Designing a minibinder against a bacterial STAS/SEC14 domain-containing protein

This site on a bacterial STAS/SEC14 domain-containing protein poses a problem of mixed chemistry. Tryptophans and aliphatic side chains lie among lysines, arginines and glutamates, so a binder has to cover oily surface without stranding charges away from water. The starting design is a helical minibinder of 84 residues. All structures and binding outcomes here are computed predictions, not experimental findings.

Target sequence: MFEQLSGSFGKYLGFKITDEVTGEDVHQIGQMMAETIAKSGRIRILIEIVGFRHMEPEALIEKVKFAREHATDIERMAVLSDRVWIKSWVKVGGLLALVTHTEVEHFERAEIEAAWEWLAR

Starting binder: SFNVDLSGMSEERREDIIISAEIAMYLAVLYNLTDDELYELIRAVFDEMKKDGVPPEEAEESKELVKEYIEENGFEEIYDEVNQ

A model of the two together, with the target as the first chain:
């Protein structure tokens, strides 16, 4: 389950993840991102993870297909989570994202304002 | 389905192991990582967790569980679907 955050504007998109992520969720998020890319060019994304227990296999497939199609269209990604394991994956995985010129940064959920400021830099 | 016995651990730790395996597989498929590169990625993540205060014995156990989950969940189907 996801929702778009009210801070979304222009090339900036925010999403909140609150439960299991379905293939339909990823497809809808991907369509919203693709529309924003078409209008604004390279985009900057904020993902707030409140509760995330499992990703359906179909969701993973859709996420990879989108990332391969739009790998260079994402300029920055802020990942908000209070889970240390997600933080560690973001820190290490962010090094791989530099291959496609994507800067990835982790924030605690309480730091959401700092995350938006970082995305705007 | 997941065949590794996780019954003796907290729900949060179980979720962290599953989430980690899913992220690892995502990155492996996205960047076409070899098995060696995938396992080096996993090792680097759990080394980072140790720096953040996770006890080394717990980190090593969790790393092995993540590897087992990946091996048992048949990621070949995901590779096939993405690489058509």
């Amino acid at each position: 389950m996801f929702e778009q955050l009210s801070g979304s504007f222009g090339k900036y998109l925010g999403f909140k993840i609150t439960d299991e992520v379905t293939g339909e969720d990823v497809h809808q998020i991907g369509q919203m991102m693709a529309e924003t890319i078409a209008k604004s060019g390279r985009i900057r994304i904020l993902i707030e993870i409140v509760g995330f227990r499992h990703m359906e296999p179909e969701a993973l497939i859709e996420k990879v297909k989108f990332a391969r199609e739009h790998a260079t269209d994402i300029e920055r990604m802020a990942v908000l989570s209070d889970r240390v394991w997600i933080k560690s994956w973001v820190k290490v995985g962010g090094l791989l994202a530099l291959v496609t010129h994507t800067e990835v940064e982790h924030f605690e959920r309480a730091e959401i304002e700092a995350a938006w400021e970082w995305l705007a830099r | 389905s997941f065949n590794v016995d996780l019954s003796g651990m907290s729900e949060e730790r179980r979720e962290d192991i599953i989430i980690s395996a899913e992220i690892a597989m995502y990155l492996a498929v996205l960047y076409n990582l070899t098995d060696d590169e995938l396992y080096e990625l996993i090792r680097a993540v759990f080394d980072e967790m140790k720096k953040d205060g996770v006890p080394p014995e717990e980190a090593e156990e969790s790393k092995e569980l993540v590897k087992e989950y990946i091996e048992e969940n048949g990621f070949e189907e995901i590779y096939d679907e993405v690489n058509q």

1. Q: How does S20A/Y26F/L27Y stack up against the starting design on predicted binding? A: Behind it. All three substitutions lie in binder helix 1. Ala20 lacks the hydroxyl that hydrogen-bonds to target Trp89, a plausible cost even though Phe26 reaches more target surface and Tyr27 keeps leucine's partners. The starting design stays.

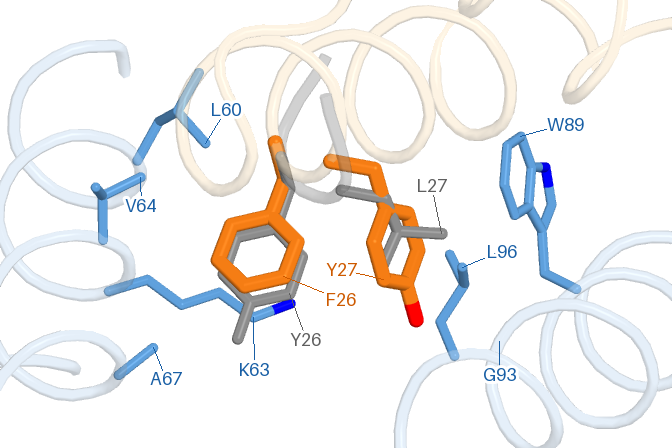
Y26F and L27Y near target Leu60, Val64, Trp89 and Leu96, with old side chains gray, new ones orange and target residues blue. Only one of the repeated predictions is pictured each time, with dashes for its possible hydrogen bonds; the text goes by what most predictions agree on, which may be fewer bonds.

2. Q: Could Y26R/Y31W/E48A give the binder a tighter hold? A: No, a far looser one is predicted. Arg26 brings positive charge close to target Lys63, where tyrosine had rested, and Ala48 in helix 2 gives up a salt bridge to target Lys91. Either may outweigh the new contact between Trp31 and target Ala97.

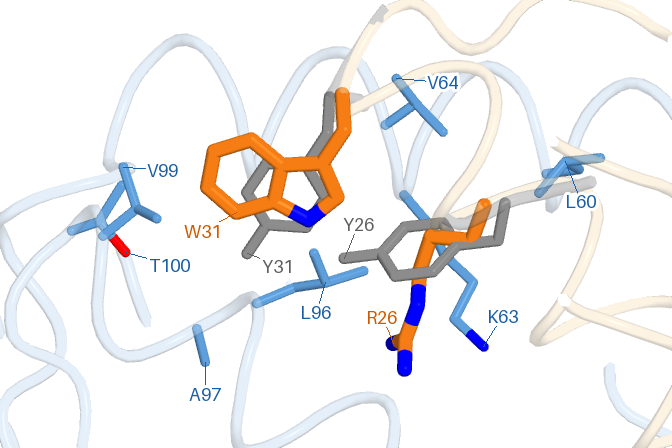
Y26R and Y31W with target Lys63, Val64, Leu96 and Ala97.

3. Q: Does Y31F/V45T/F75I help or hurt? A: Neither, in the prediction, so it is not kept. Phe31 still meets target Leu96, suggesting that the hydroxyl is dispensable. Thr45 holds target Ser88 and Trp89 but loses Val92, and binder position 75 makes no lasting contact either way.

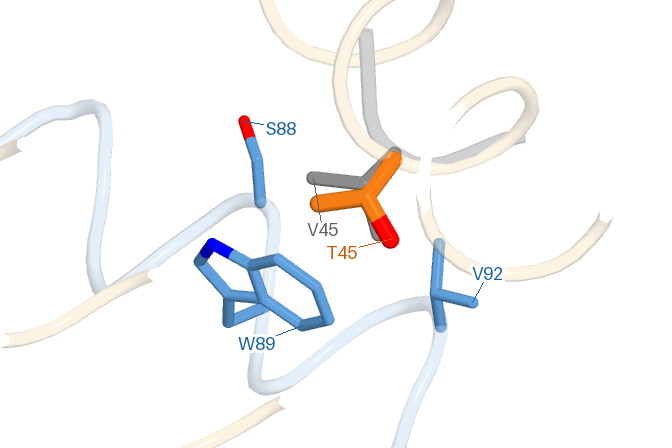
V45T beside target Ser88, Trp89 and Val92.

4. Q: How does E22L/A24P/L41A compare with the best design so far? A: Far behind it on modelled binding. Leu22 cannot form glutamate's hydrogen bonds to target His54 and the Met55 backbone, and Ala41 gives up most of leucine's packing. Pro24 probably strains helix 1, and binder Ser20 loses its bond to target Trp89. These costs cannot be separated.

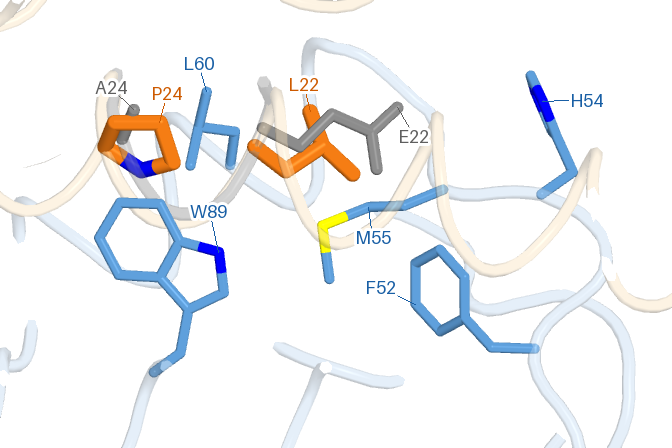
E22L and A24P with target Phe52, His54, Met55 and Trp89.

5. Q: Could I19M/V45G tighten the binder's hold? A: Yes, a tighter hold is predicted, and this mutant becomes the best design so far. Flexible Met19 in helix 1 keeps target Phe52 and also reaches Ile86. Gly45 only grazes the surface that valine covered, but its helix 2 neighbors Glu48, Met49 and Asp52 gain contacts with target Val92, Trp89 and Ser88, respectively. Removing bulk may let that helix settle closer, though either substitution could be responsible.

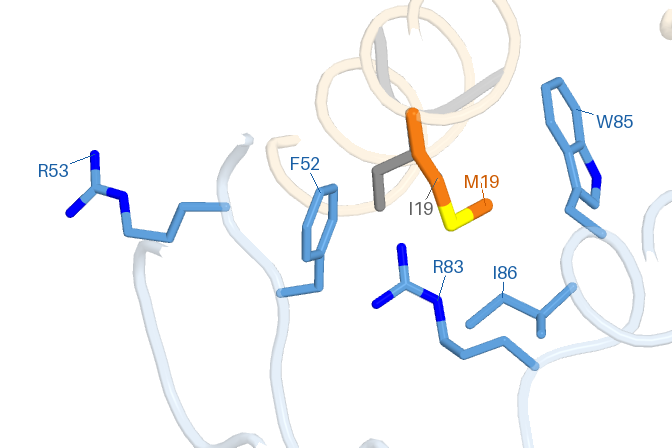
I19M among target Phe52, Trp85 and Ile86.

6. Q: Does E12Y/F46L help or hurt? A: It hurts predicted binding badly. Tyr12, like the glutamate, hardly reaches target Arg83. Leu46 in helix 2 loses phenylalanine's contact with target Trp85, as does binder Ile17. Poorer cover for that tryptophan may contribute, but the contacts do not fully explain so large a drop.

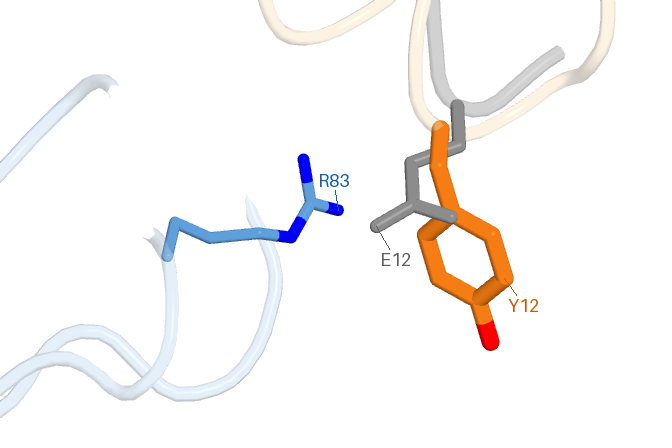
E12Y near target Arg83.

7. Q: Where does F2Y/E48A stand against the best design so far? A: Behind it, by prediction. Binder loop position 2 has no stable target contact before or after. Ala48 keeps target Ser88 but loses Val92 and both the packing and the salt bridge with Lys91, making this shortened side chain the likelier cause.

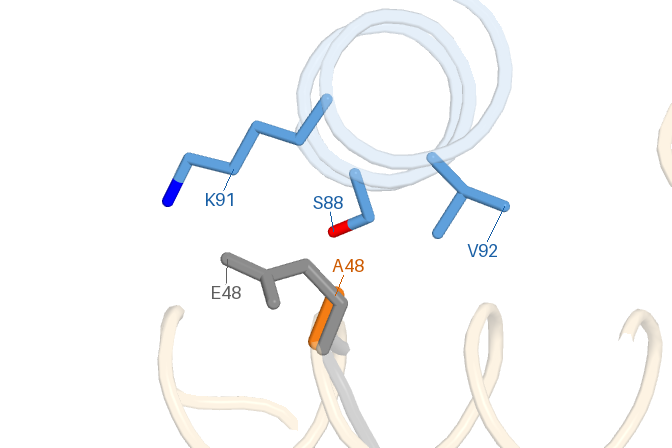
E48A with target Ser88, Lys91 and Val92.

8. Q: Could I17L/E22Q/D52E give a firmer grip? A: No, the computed grip stays similar. Leu17 still touches target Trp85, and Gln22 loses target His54 but preserves the hydrogen bond to the Met55 backbone. Glu52 in helix 2 trades a hydrogen bond with target Ser88 for a salt bridge with Lys87. The mutant is set aside.

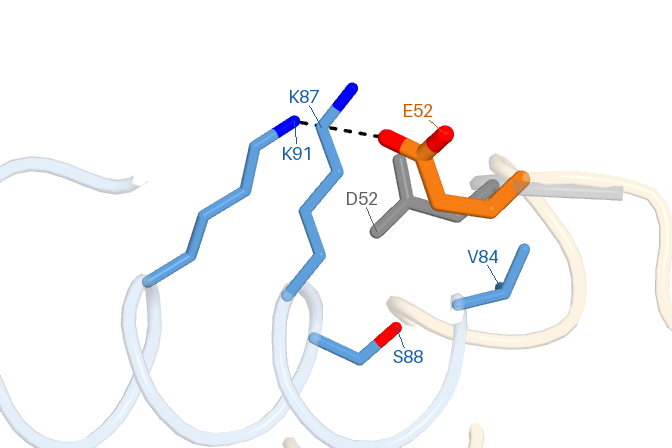
D52E with target Val84, Lys87, Ser88 and Lys91.

9. Q: Does S20F/A24V/L27Y help or hurt? A: It hurts greatly in the model. All three helix 1 side chains grow. Phe20 lies against target Trp85 and Trp89 but cannot make serine's hydrogen bond, while binder Ile17, Met19 and Phe46 lose contacts with target Trp85 or Ile86. The added bulk may displace the helix.

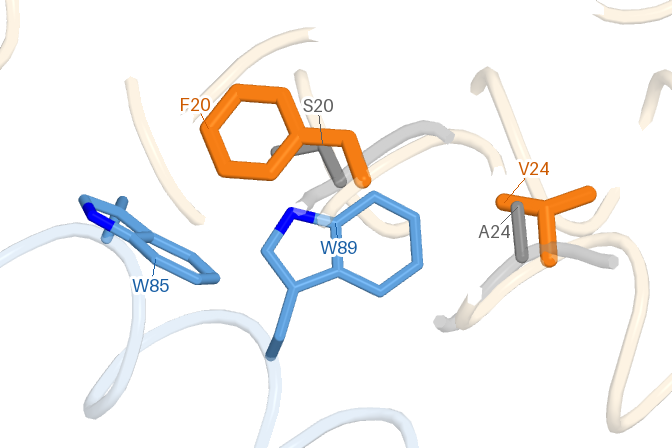
S20F and A24V beside target Trp85 and Trp89.

10. Q: How does F2Y/L30A stack up against the best design so far? A: Roughly level on predicted binding, and it is not kept. Tyr2 stays off the target. Ala30, late in helix 1, only brushes target Ala67 and Arg68, where leucine had packed, so that packing appears to add little.

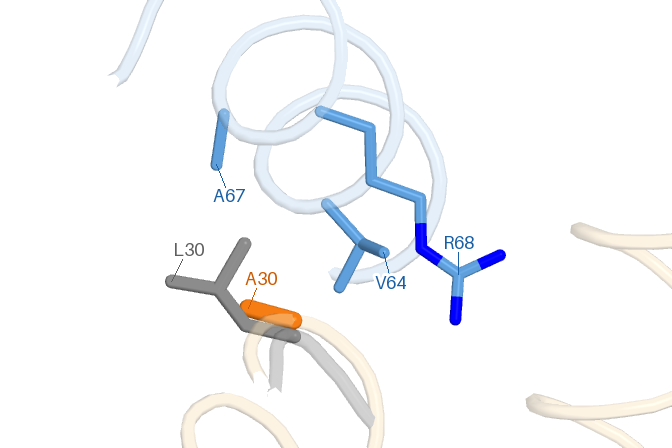
L30A with target Val64, Ala67 and Arg68.

11. Q: Could D16M/V29L/E81R give the binder a tighter hold? A: Yes, the modelled hold is tighter, and this mutant is now the best design so far. Met16 gives up a salt bridge to target Arg83 but offers Trp85 a nonpolar neighbor. The longer Leu29 adds target Leu60 while keeping Val64, and Arg81 in helix 4 pairs with target Glu58, which glutamate would repel. Hydrophobic cover and charge matching may both contribute.

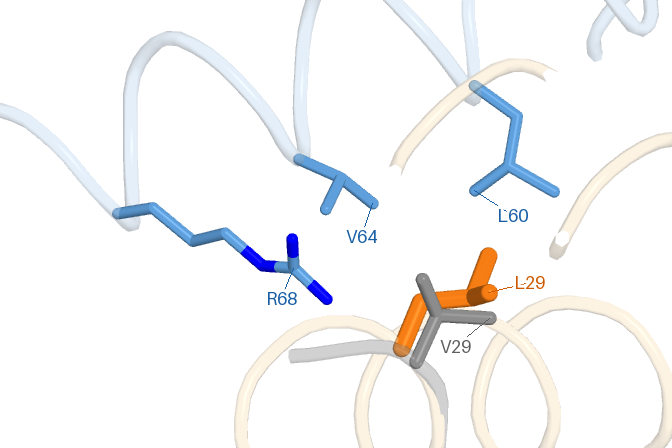
V29L with target Leu60, Val64 and Arg68.

12. Q: Does F2Y/E15L/R81Y help or hurt? A: Neither, as computed, so it is dropped. Leu15 and Tyr81 lose salt bridges to target Arg83 and Glu58 but still lie against Trp85 and Ile61, respectively, while Tyr2 leaves target His54. Those ion pairs seem replaceable when packing remains.

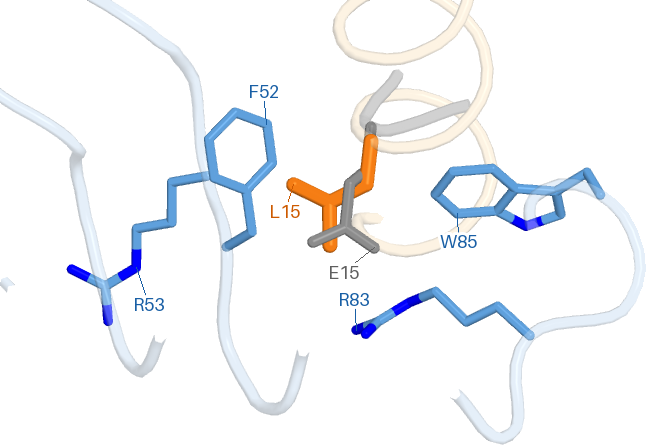
E15L among target Phe52, Arg53, Arg83 and Trp85.

13. Q: How does E15F/S20A/E22Q compare with the best design so far? A: It is predicted to fall behind. Phe15 exchanges the salt bridge to target Arg83 for wider packing. Ala20 loses the hydrogen bond to target Trp89, and Gln22 retains only its bond to the target's Met55 backbone. Both mutants carrying Ala20 fare worse, which points to the serine hydroxyl without isolating it.

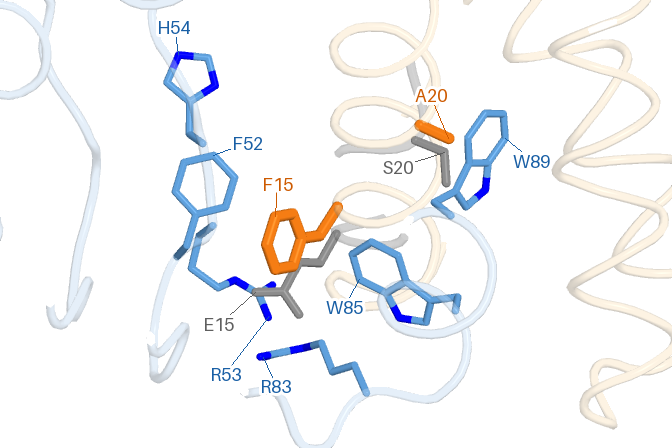
E15F and S20A with target Phe52, Arg83, Trp85 and Trp89.

14. Q: Could E22Y/I42L/Y69I strengthen the hold? A: No, the expected hold is similar, and nothing is carried forward. Tyr22 loses target His54, gains Leu60 and still hydrogen-bonds to the Met55 backbone, suggesting room for different shapes that keep this bond. Binder positions 42 and 69 scarcely meet the target before or after.

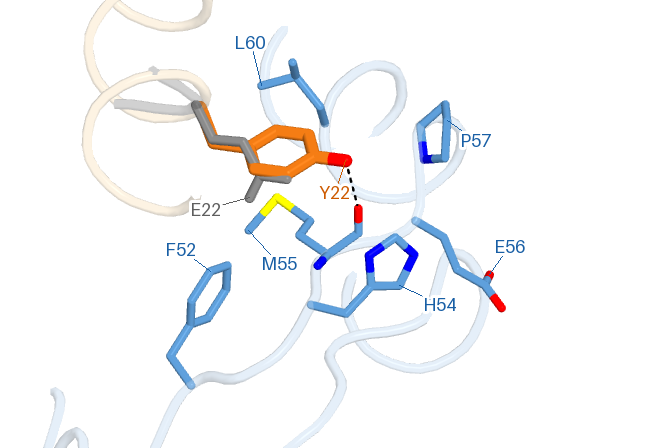
E22Y with target Phe52, His54, Met55 and Leu60.

15. Q: Does M16A/S20D/G45M help or hurt? A: It hurts predicted binding severely. Asp20 keeps the hydrogen bond to target Trp89 but probably pays for placing a charge against nonpolar surface. Met45 fills the space beside target Ser88 and Trp89, and Ala16 offers target Trp85 less side chain. Contacts appear elsewhere, but binder Met19 loses target Ile86 and binder Leu27 loses target Leu96, consistent with a shifted fit.

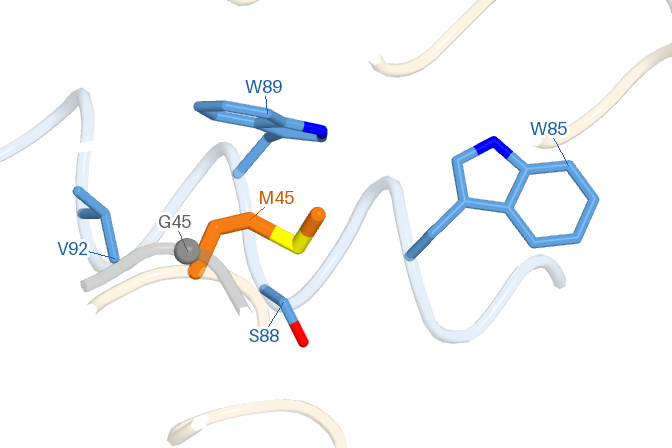
G45M beside target Trp85, Ser88, Trp89 and Val92.

16. Q: Where does L30Q/E48Q stand against the best design so far? A: About level in the prediction, and it is not adopted. Gln30 keeps target Ala67 but loses Arg68. Gln48 forfeits the salt bridge yet still spans target Ser88, Lys91 and Val92. Set beside the alanine mutants, this suggests that reach matters more than charge at binder position 48.

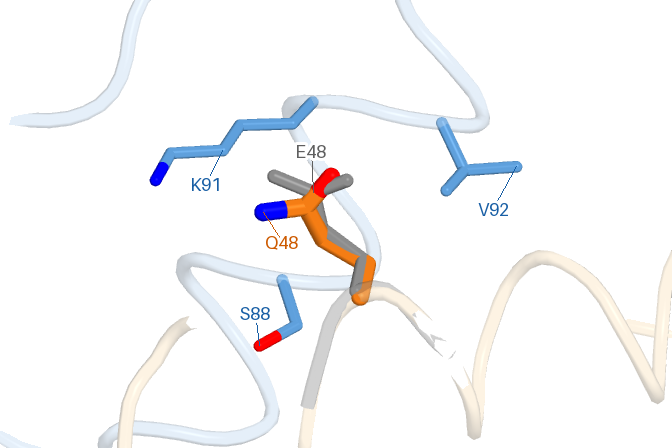
E48Q with target Ser88, Lys91 and Val92.

17. Q: Could Y26F/I78L give a tighter hold? A: No, the predicted hold stays similar, and the design is unchanged. Phe26 covers target Leu60, Lys63, Val64 and Ala67 just as tyrosine does, so the ring seems to do the work. Leu78 in helix 4 keeps target Ile61 and sheds Pro57 and Leu60 at no evident cost.

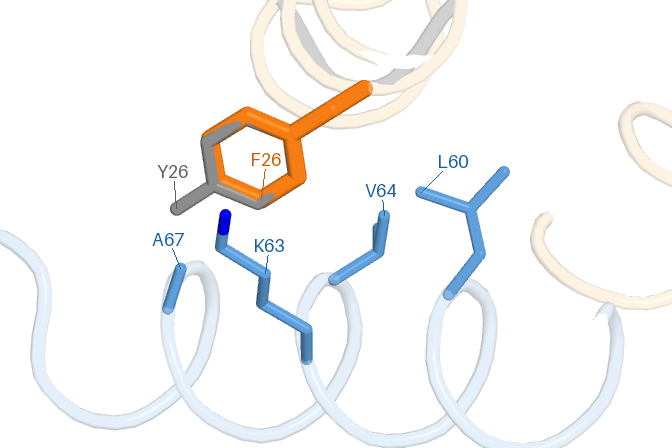
Y26F against target Leu60, Lys63, Val64 and Ala67.

18. Q: Does L30Q/R81E/V82E help or hurt? A: It hurts computed binding. Gln30 is tolerated in an earlier mutant, which directs suspicion to helix 4. Glu81 loses target Glu58 and Ile61, and Glu82 loses target Val64. Two carboxylates probably suit this oily patch and its acidic neighbor poorly.

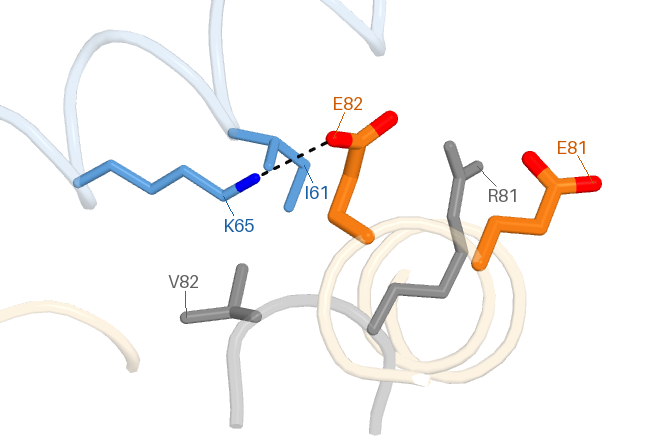
R81E and V82E near target Ile61 and Lys65, with the old binder laid onto the new pose.

19. Q: How does S1N/Y26F stack up against the best design so far? A: Roughly level on modelled binding, so it is not kept. Neither residue at binder position 1 engages the target. Phe26 again preserves tyrosine's contacts, further evidence that this hydroxyl is optional.

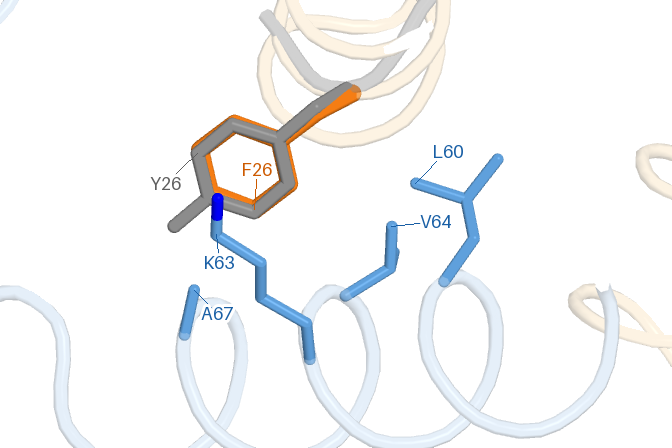
Y26F with target Leu60, Lys63, Val64 and Ala67.

The overall best design is mutant 11, which carries D16M/I19M/V29L/V45G/E81R. It is predicted to bind far better than the starting design, and its interface is modelled with confidence.

Final binder: SFNVDLSGMSEERREMIIMSAEIAMYLALLYNLTDDELYELIRAGFDEMKKDGVPPEEAEESKELVKEYIEENGFEEIYDRVNQ

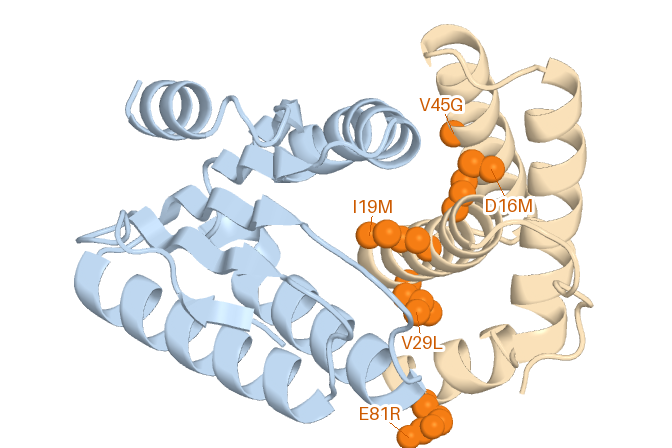
The whole final complex, with the target pale blue, the binder pale orange and side chains that differ from the start as orange spheres.

What does this target want? The predictions favor a largely nonpolar helix 1, with Met16 and Met19 against target Trp85 and the nearby Phe52 and Ile86, Ile23 against target Trp89, and an aromatic ring at 26 joining Leu29 over target Leu60 and Val64. Within that face they favor small, neutral Ser20 bonded to target Trp89, and a side chain at 22 that can hydrogen-bond to the target's Met55 backbone. In helix 2 they favor little bulk at 45 and a long polar residue at 48. In helix 4 they favor arginine or tyrosine at 81 and nonpolar Val82 beside target Ile61.

Because the substitutions come in groups, these preferences are inferences. With that caution, the predictions argue against alanine, bulk or charge at binder position 20, proline within helix 1, positive charge at 26, tyrosine at 27, methionine at 45, smaller side chains at 41, 46 or 48, and paired acids at 81 and 82.